The target is damage-inducible protein DinB, or possibly one domain of it. The site combines several helices with a long loop and mixes hydrophobic and charged side chains.

Target sequence: MKTESVATSQELFISTEAMLAHWQGHRNLTRRTIELFPEDKLFDYSIGGMRPFAQLVMEMIDIALPGVEGLASGKWEKVEEFDHTKSMPSTKAGLLELWDKVTKVIDETWPRITSERFQQVEVAFGQYENSNYATLLYFVDNEIHHRGQGYVYLRSLGIEPPFFWER

The starting design is an 86-residue minibinder: MEGMTFEEILEAIRNGESYDTMEDLSEALSELISAAEEEDLSDEEIEEILDAFREKHGLAKFQLIYIALFDDDAAEVVKRIFYGRR

Predicted starting complex, target first:
């Protein structure tokens, strides 16, 4: 009897809706982390030669916006040499507004990313050969990594960051 | 930029000021798109204007898109030009 579950190349072990909820939950936590930074510290404070948090947020945006379109259409922009600070909003309010616009674009684009698309192997951003689901995991991993740097910045400023599990 | 021809718009971009803030870039882009629509420029002409703007300010296509997201009319035009030709 062939009842044992073996995922095919066309099926995911989780639904695409669950993958989206996971990513958007992390994005909500990152948004709350951005909100906690004092205005000037968001753009000019860093530790140990690392980048200010606003620049890390722009890297997350520069991955997410072209990345969700690439997952959906297979058309990948080459982004490995982009200046992530180019055209960065000059205020926290502007950065949060841009973040929210990207959240909306992700939601609007997501239905075009089928389970079959997630199983395809593509060369993301002209450089990174992976399954599209692994590429999505990288978007989330990059965000988590850099949000962790933001937590260290906040703690060094005497500010308690959000609980990392509340997302 | 009102009343400018396609070539005058291109020349204004290439010889004009360089903007460094997202807010100034967004305003400039909205004005360019408004001027292009007023002159009833073709999609090919609009694409050329957008590419000239990107080159002038060192922007990738996706960066131009998120700048445009702050103006609904500009966003619709930019999405049509770049996503409708994928």
């Amino acid at each position: 009897m062939k009842t044992e579950s073996v995922a095919t190349s066309q099926e995911l072990f989780i639904s695409t809706e669950a993958m989206l909820a996971h990513w958007q939950g992390h994005r909500n936590l990152t948004r709350r982390t951005i909100e906690l930074f004092p205005e000037d510290k968001l753009f000019d404070y860093s530790i140990g030669g690392m980048r200010p948090f606003a620049q890390l947020v722009m890297e997350m945006i520069d991955i997410a916006l072209p990345g969700v379109e690439g997952l959906a259409s297979g058309k990948w922009e080459k982004v490995e040499e982009f200046d992530h600070t180019k055209s960065m909003p000059s205020t926290k309010a502007g950065l949060l507004e841009l973040w929210d616009k990207v959240t909306k674009v992700i939601d609007e684009t997501w239905p075009r990313i089928t389970s079959e698309r997630f199983q395809q192997v593509e060369v993301a951003f002209g450089q990174y050969e992976n399954s599209n689901y692994a590429t999505l995991l990288y978007f989330v991993d990059n965000e988590i990594h850099h949000r962790g740097q933001g937590y260290v910045y906040l703690r060094s400023l005497g500010i308690e960051p959000p609980f990392f599990w509340e997302r | 930029m009102e009343g400018m021809t396609f070539e005058e718009i291109l020349e204004a971009i290439r010889n004009g000021e360089s903007y460094d803030t997202m807010e100034d870039l967004s305003e400039a882009l909205s004005e360019l798109i408004s001027a292009a629509e007023e002159e009833d420029l073709s999609d090919e002409e609009i694409e050329e204007i957008l590419d000239a703007f990107r080159e002038k300010h060192g922007l990738a296509k996706f960066q131009l898109i998120y700048i445009a997201l702050f103006d609904d009319d500009a966003a619709e035009v930019v999405k049509r030009i770049f996503y409708g030709r994928r």

All structures and outcomes here come from computation, and none has been measured. Mutations are always in the binder.

What do Tyr83→Met and Arg85→Ile do to the starting design? The candidate is predicted to bind far better and becomes the running best. In this binder loop, Tyr83 touched only target Glu69, whereas methionine also reaches target Leu65 and Val105 and hydrogen-bonds through its backbone to target Arg112. Ile85 meets target Glu108, where arginine had no steady partner. Added nonpolar contact may explain the gain, though neither mutation is tested alone.

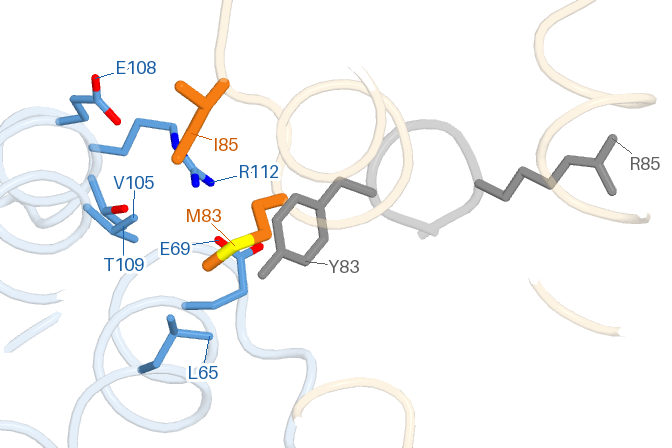
Tyr83→Met and Arg85→Ile beside target Leu65, Glu69, Val105, Glu108 and Arg112, with old side chains gray, new ones orange and target residues blue. Throughout, dashed lines are the polar contacts of just the one model drawn; some don't hold up in repeat predictions, and the text doesn't count them.

How do Met22→Gly, Glu23→Asn and Leu69→Ala fare together? Predicted binding is far worse, with no reliable placement of the binder. In helix 2, Met22 lay against target Ser87, Met88 and Pro89, and Glu23 hydrogen-bonded to target Ser90. In helix 4, Leu69 touched target Lys101. Shortening all three probably removes too much contact.

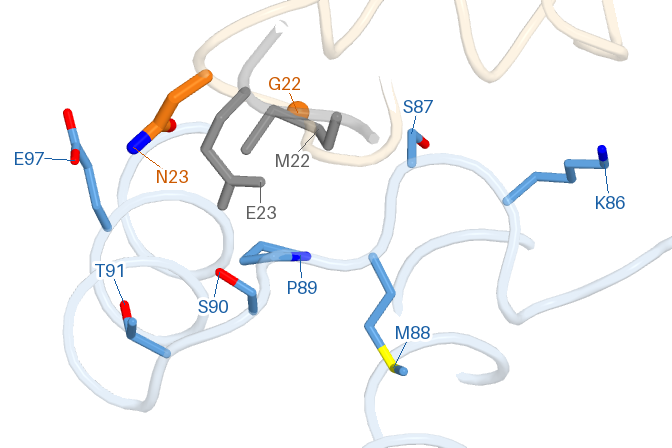
Met22→Gly and Glu23→Asn near target Lys86 through Thr91.

What about the loop mutations Asp20→Leu and Met83→Ile? This candidate is predicted to bind far worse, and its position is uncertain. Asp20 only grazed the target. Branched isoleucine may fit poorly where flexible methionine reached target Leu65 and Val105, but either mutation could be responsible.

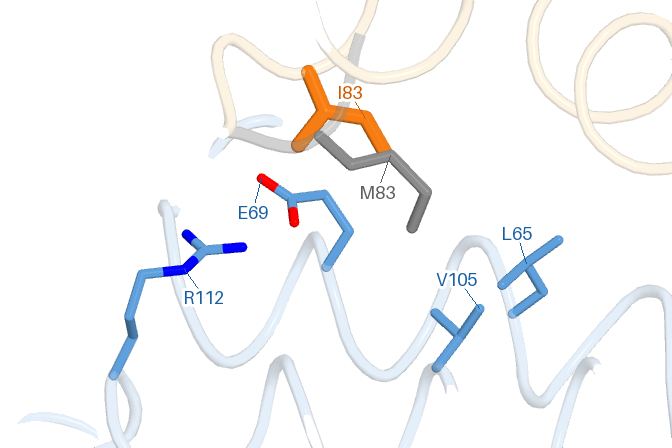
Met83→Ile with target Leu65, Glu69, Val105 and Arg112.

What follows from Lys61→Leu in helix 4? The design is expected to bind far worse. Lysine lay against target Glu77, while leucine offers it only a backbone hydrogen bond, and the binder's Met22 and Glu23 lose hydrogen bonds to the target loop. An acidic neighbor plausibly favors a positive side chain.

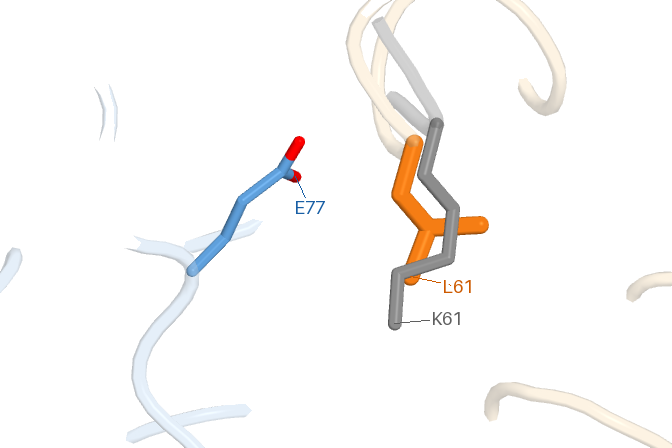
Lys61→Leu beside target Glu77.

How does Met22→Phe change things? It is predicted to bind better, making this the running best. Phenylalanine keeps the contacts with target Ser87, Met88 and Pro89, although a backbone hydrogen bond to target Lys86 disappears. A flat, rigid ring may fit this stretch of loop more snugly.

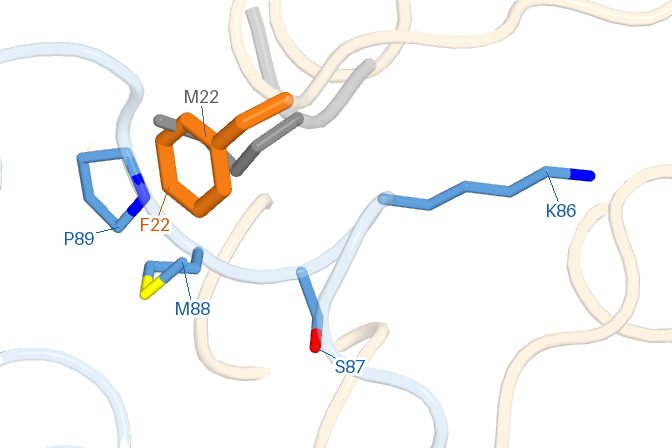
Met22→Phe against target Lys86, Ser87, Met88 and Pro89.

What happens with Glu23→Lys next door? The model has it binding worse. Glutamate hydrogen-bonded to target Ser90, including its backbone, and lysine finds no lasting partner. The likely reason is that lysine's amine cannot accept hydrogen bonds as a carboxylate does.

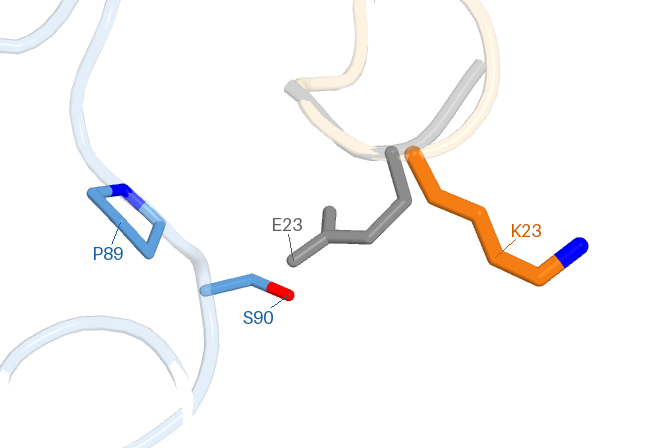
Glu23→Lys near target Pro89 and Ser90.

And Lys61→Gly? Binding is predicted to be far worse. In the running best, Lys61 forms a salt bridge with target Glu77, and glycine loses steady contact altogether. Glycine may also loosen the helix, but leucine's similar result points to the lost charge.

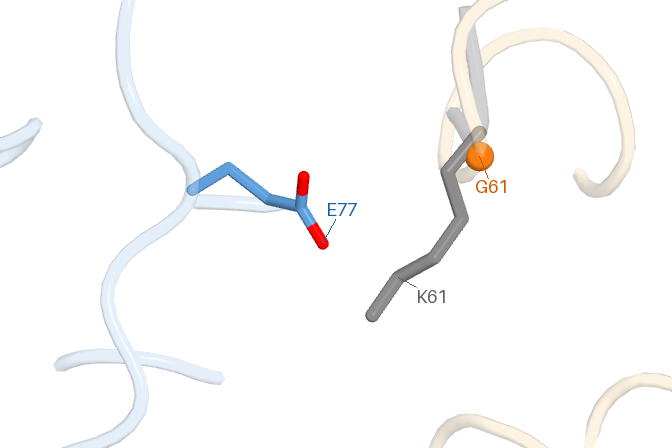
Lys61→Gly beside target Glu77.

Where do Thr21→Ile, Phe22→Leu and Ile49→Val lead? They give a candidate predicted to bind far worse, without a dependable pose. Loop residue Thr21 only brushed target Lys86, and Ile49 in helix 3 had no steady target contact. Losing the ring against target Met88 and Pro89 is one suspect, though altered binder folding is another.

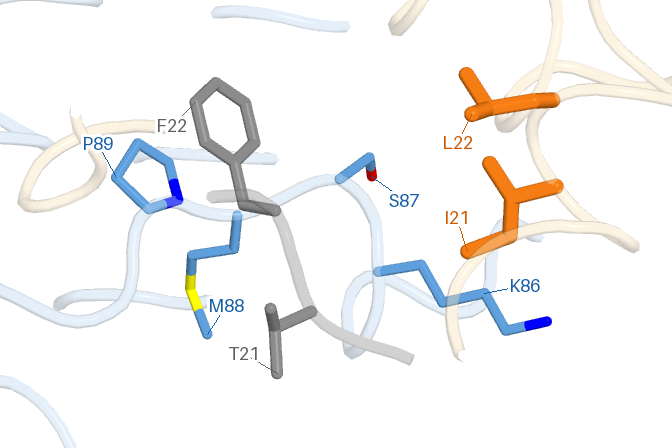
Phe22→Leu and Thr21→Ile, overlaid on the earlier design's pose, near target Lys86 through Pro89.

What is the effect of Tyr19→Lys, Phe62→Leu and Tyr66→Phe? The prediction is far worse binding, with no clear docking position. Tyr19 was peripheral, but in helix 4 Phe62 covered target Leu65, Pro66 and Glu77. Tyr66 sat among target Met58, Ile61, Leu65 and Leu98 and hydrogen-bonded to target Asp62. Losing one ring and the other's hydroxyl may undermine this central patch.

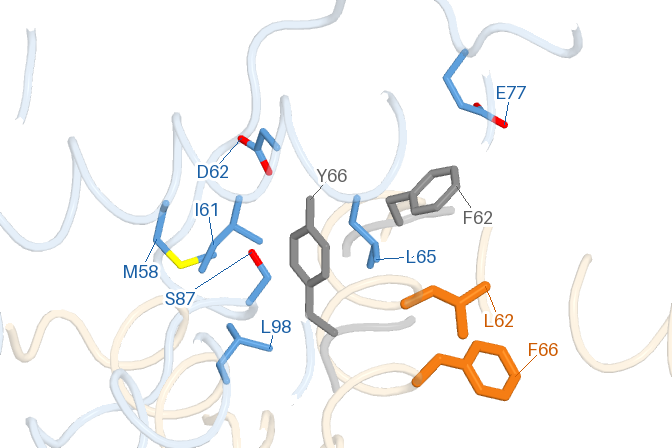
Tyr66→Phe and Phe62→Leu, overlaid on the earlier design's pose, with target Met58, Ile61, Asp62, Leu65, Glu77 and Leu98.

How about Phe62→Tyr with Met83→His? The pair is predicted to bind worse. Tyr62 trades target Leu65 for target Asp62 and Val79, and the binder's Lys61 loses its salt bridge. His83 retains only target Glu69, suggesting that a polar ring covers the nearby hydrophobic surface less well than methionine.

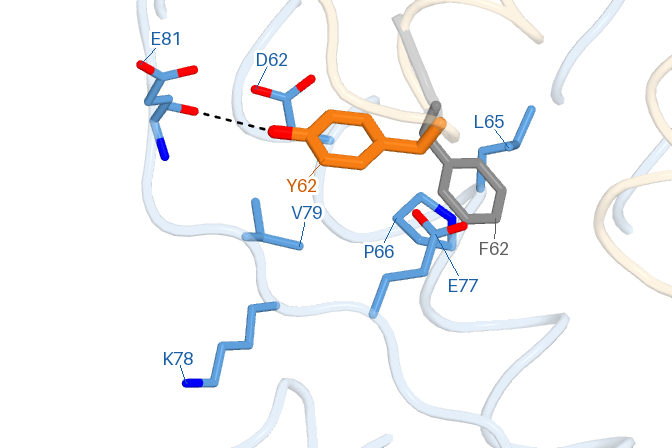
Phe62→Tyr among target Asp62, Leu65, Pro66, Glu77 and Val79.

What comes of Asp20→Met and Leu69→Met? The resulting design is computed to bind far worse. Met20 makes no steady contact, while Met69 gains a backbone hydrogen bond to target Lys101 but gives up leucine's contact with target Val105. The binder's Lys61 again loses its salt bridge, so the cost may come from a wider shift.

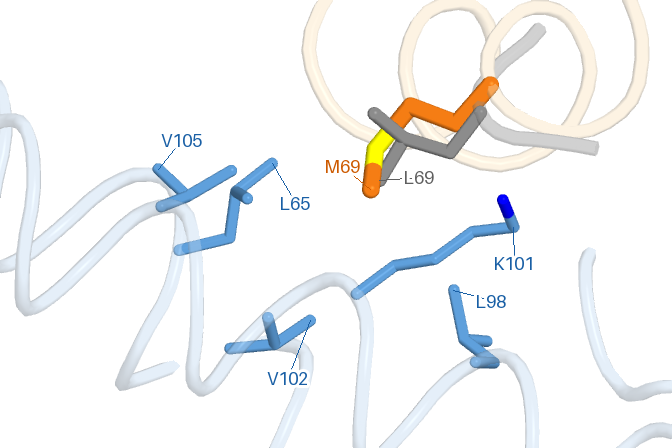
Leu69→Met near target Leu98, Lys101 and Val105.

What do Phe22→Glu, Gln63→Ser and Ile85→Arg bring? Far worse binding is predicted, and the binder cannot be placed with confidence. In helix 4, Gln63 touched target Phe82 and hydrogen-bonded to target Asp83 and Ser87, a reach serine probably lacks. The other mutations put charges where nonpolar side chains met the target, so all three may contribute.

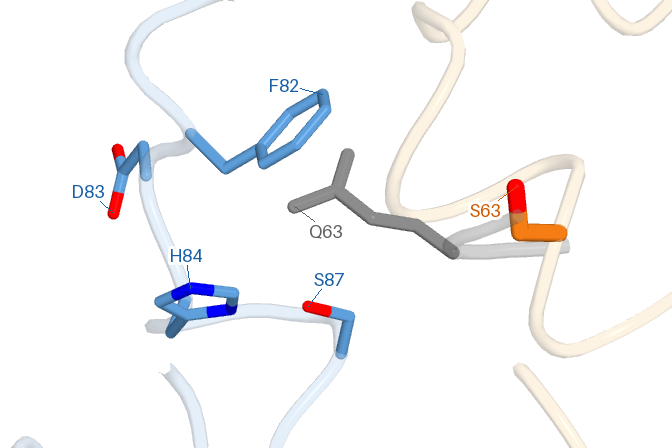
Gln63→Ser, overlaid on the earlier design's pose, with target Phe82, Asp83, His84 and Ser87.

What does Phe22→Tyr do? It is predicted to bind far worse. The ring still meets target Ser87, Met88 and Pro89, so the contacts do not explain the drop. The added hydroxyl may be crowded or lack a partner.

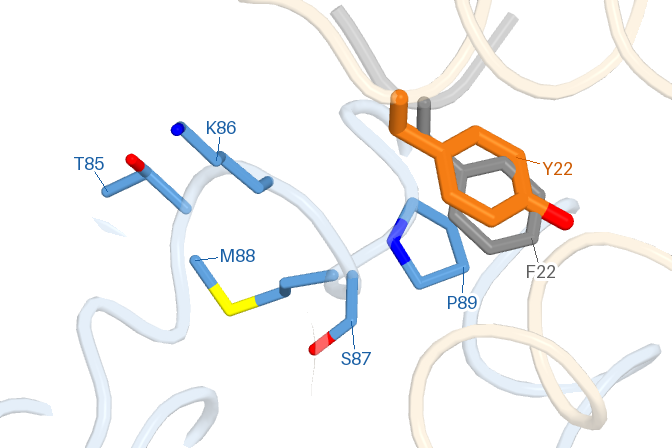
Phe22→Tyr beside target Thr85 through Pro89.

How do His57→Asn, Phe62→Tyr and Ile85→Phe work out? This candidate is predicted to bind better and takes over as the running best. Asn57 in helix 3 keeps the backbone hydrogen bond to target Lys86, and Tyr62 keeps phenylalanine's partners. Phe85 extends from target Glu108 to Thr109, and the binder's Tyr19 gains a backbone hydrogen bond to target Lys86. The broader side chain at 85 may help, but no mutation is isolated.

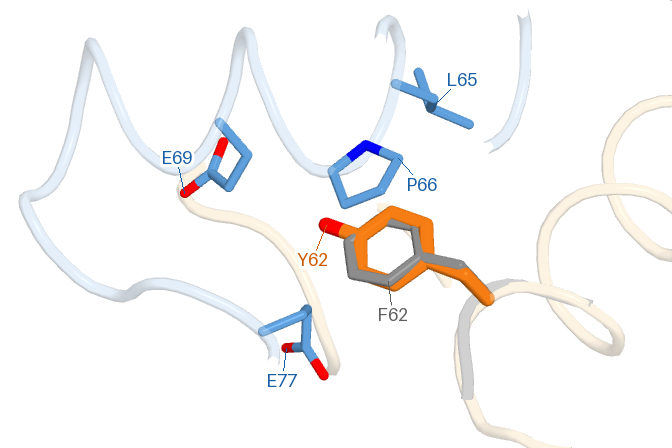
Phe62→Tyr with target Leu65, Pro66, Glu69 and Glu77.

What results from Tyr19→Gln, Leu25→Trp and Phe85→Tyr? Modelled binding is worse. Gln19 loses the backbone bond to target Lys86, which Trp25 in helix 2 touches as leucine did. Tyr85 adds hydrogen bonds to target Glu108 and Thr109, but the binder's Ala60 and Gln63 both leave target Phe82. The losses along the target loop may outweigh the new bonds.

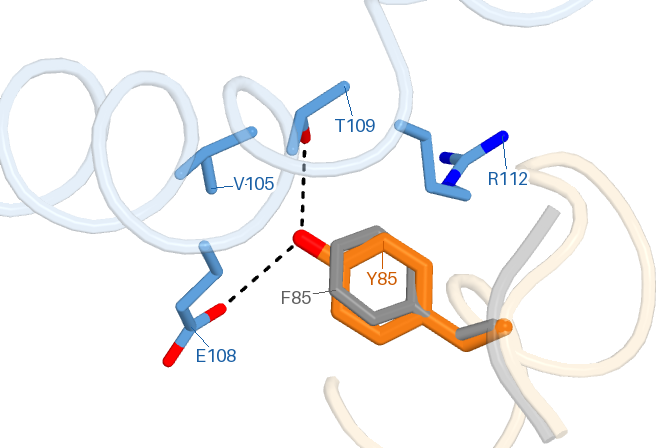
Phe85→Tyr near target Val105, Glu108, Thr109 and Arg112.

And what of Tyr62→Phe, Tyr66→Ala and Phe85→Arg? The combination is predicted to bind worse. Phe62 shifts toward target Val79 and Phe82, and Ala66 only skims the patch that tyrosine filled. Arg85 brings a positive charge close to target Arg112. Lost packing and charge repulsion are both plausible causes.

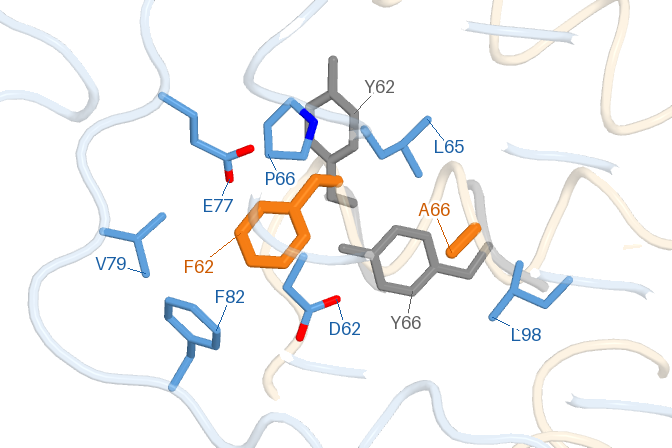
Tyr62→Phe and Tyr66→Ala among target Asp62, Leu65, Pro66, Glu77, Val79, Phe82 and Leu98.

The best design overall carries Met22→Phe, His57→Asn, Phe62→Tyr, Tyr83→Met and Arg85→Phe. It is predicted to bind far better than the start, with a confidently modelled interface.

Its sequence is: MEGMTFEEILEAIRNGESYDTFEDLSEALSELISAAEEEDLSDEEIEEILDAFREKNGLAKYQLIYIALFDDDAAEVVKRIFMGFR

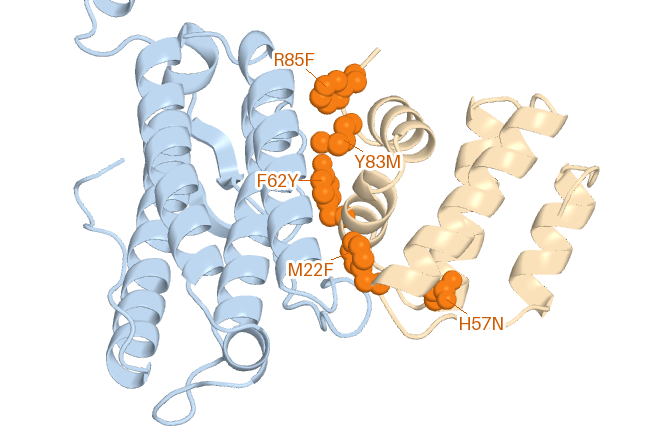
The final complex, with the target pale blue, the binder pale orange and side chains that differ from the start as orange spheres.

The predictions favor a binder that covers the target's hydrophobic helical surface while holding its long loop. Single mutations give the clearest guidance: phenylalanine at binder position 22 against target Met88 and Pro89, glutamate at 23 for target Ser90, and lysine at 61 for target Glu77.

Evidence from combined mutations is less certain. It favors an aromatic ring at binder position 62, tyrosine at 66 among target Met58, Ile61, Leu65 and Leu98, glutamine at 63 for the loop, and leucine at 69 beside target Lys101. Flexible methionine appears to suit 83, and a nonpolar side chain suits 85, near target Glu108 and Thr109. The predictions argue against tyrosine at 22, lysine at 23 and removing the charge at 61, and more tentatively against shrinking the helix 4 aromatics or placing arginine near target Arg112.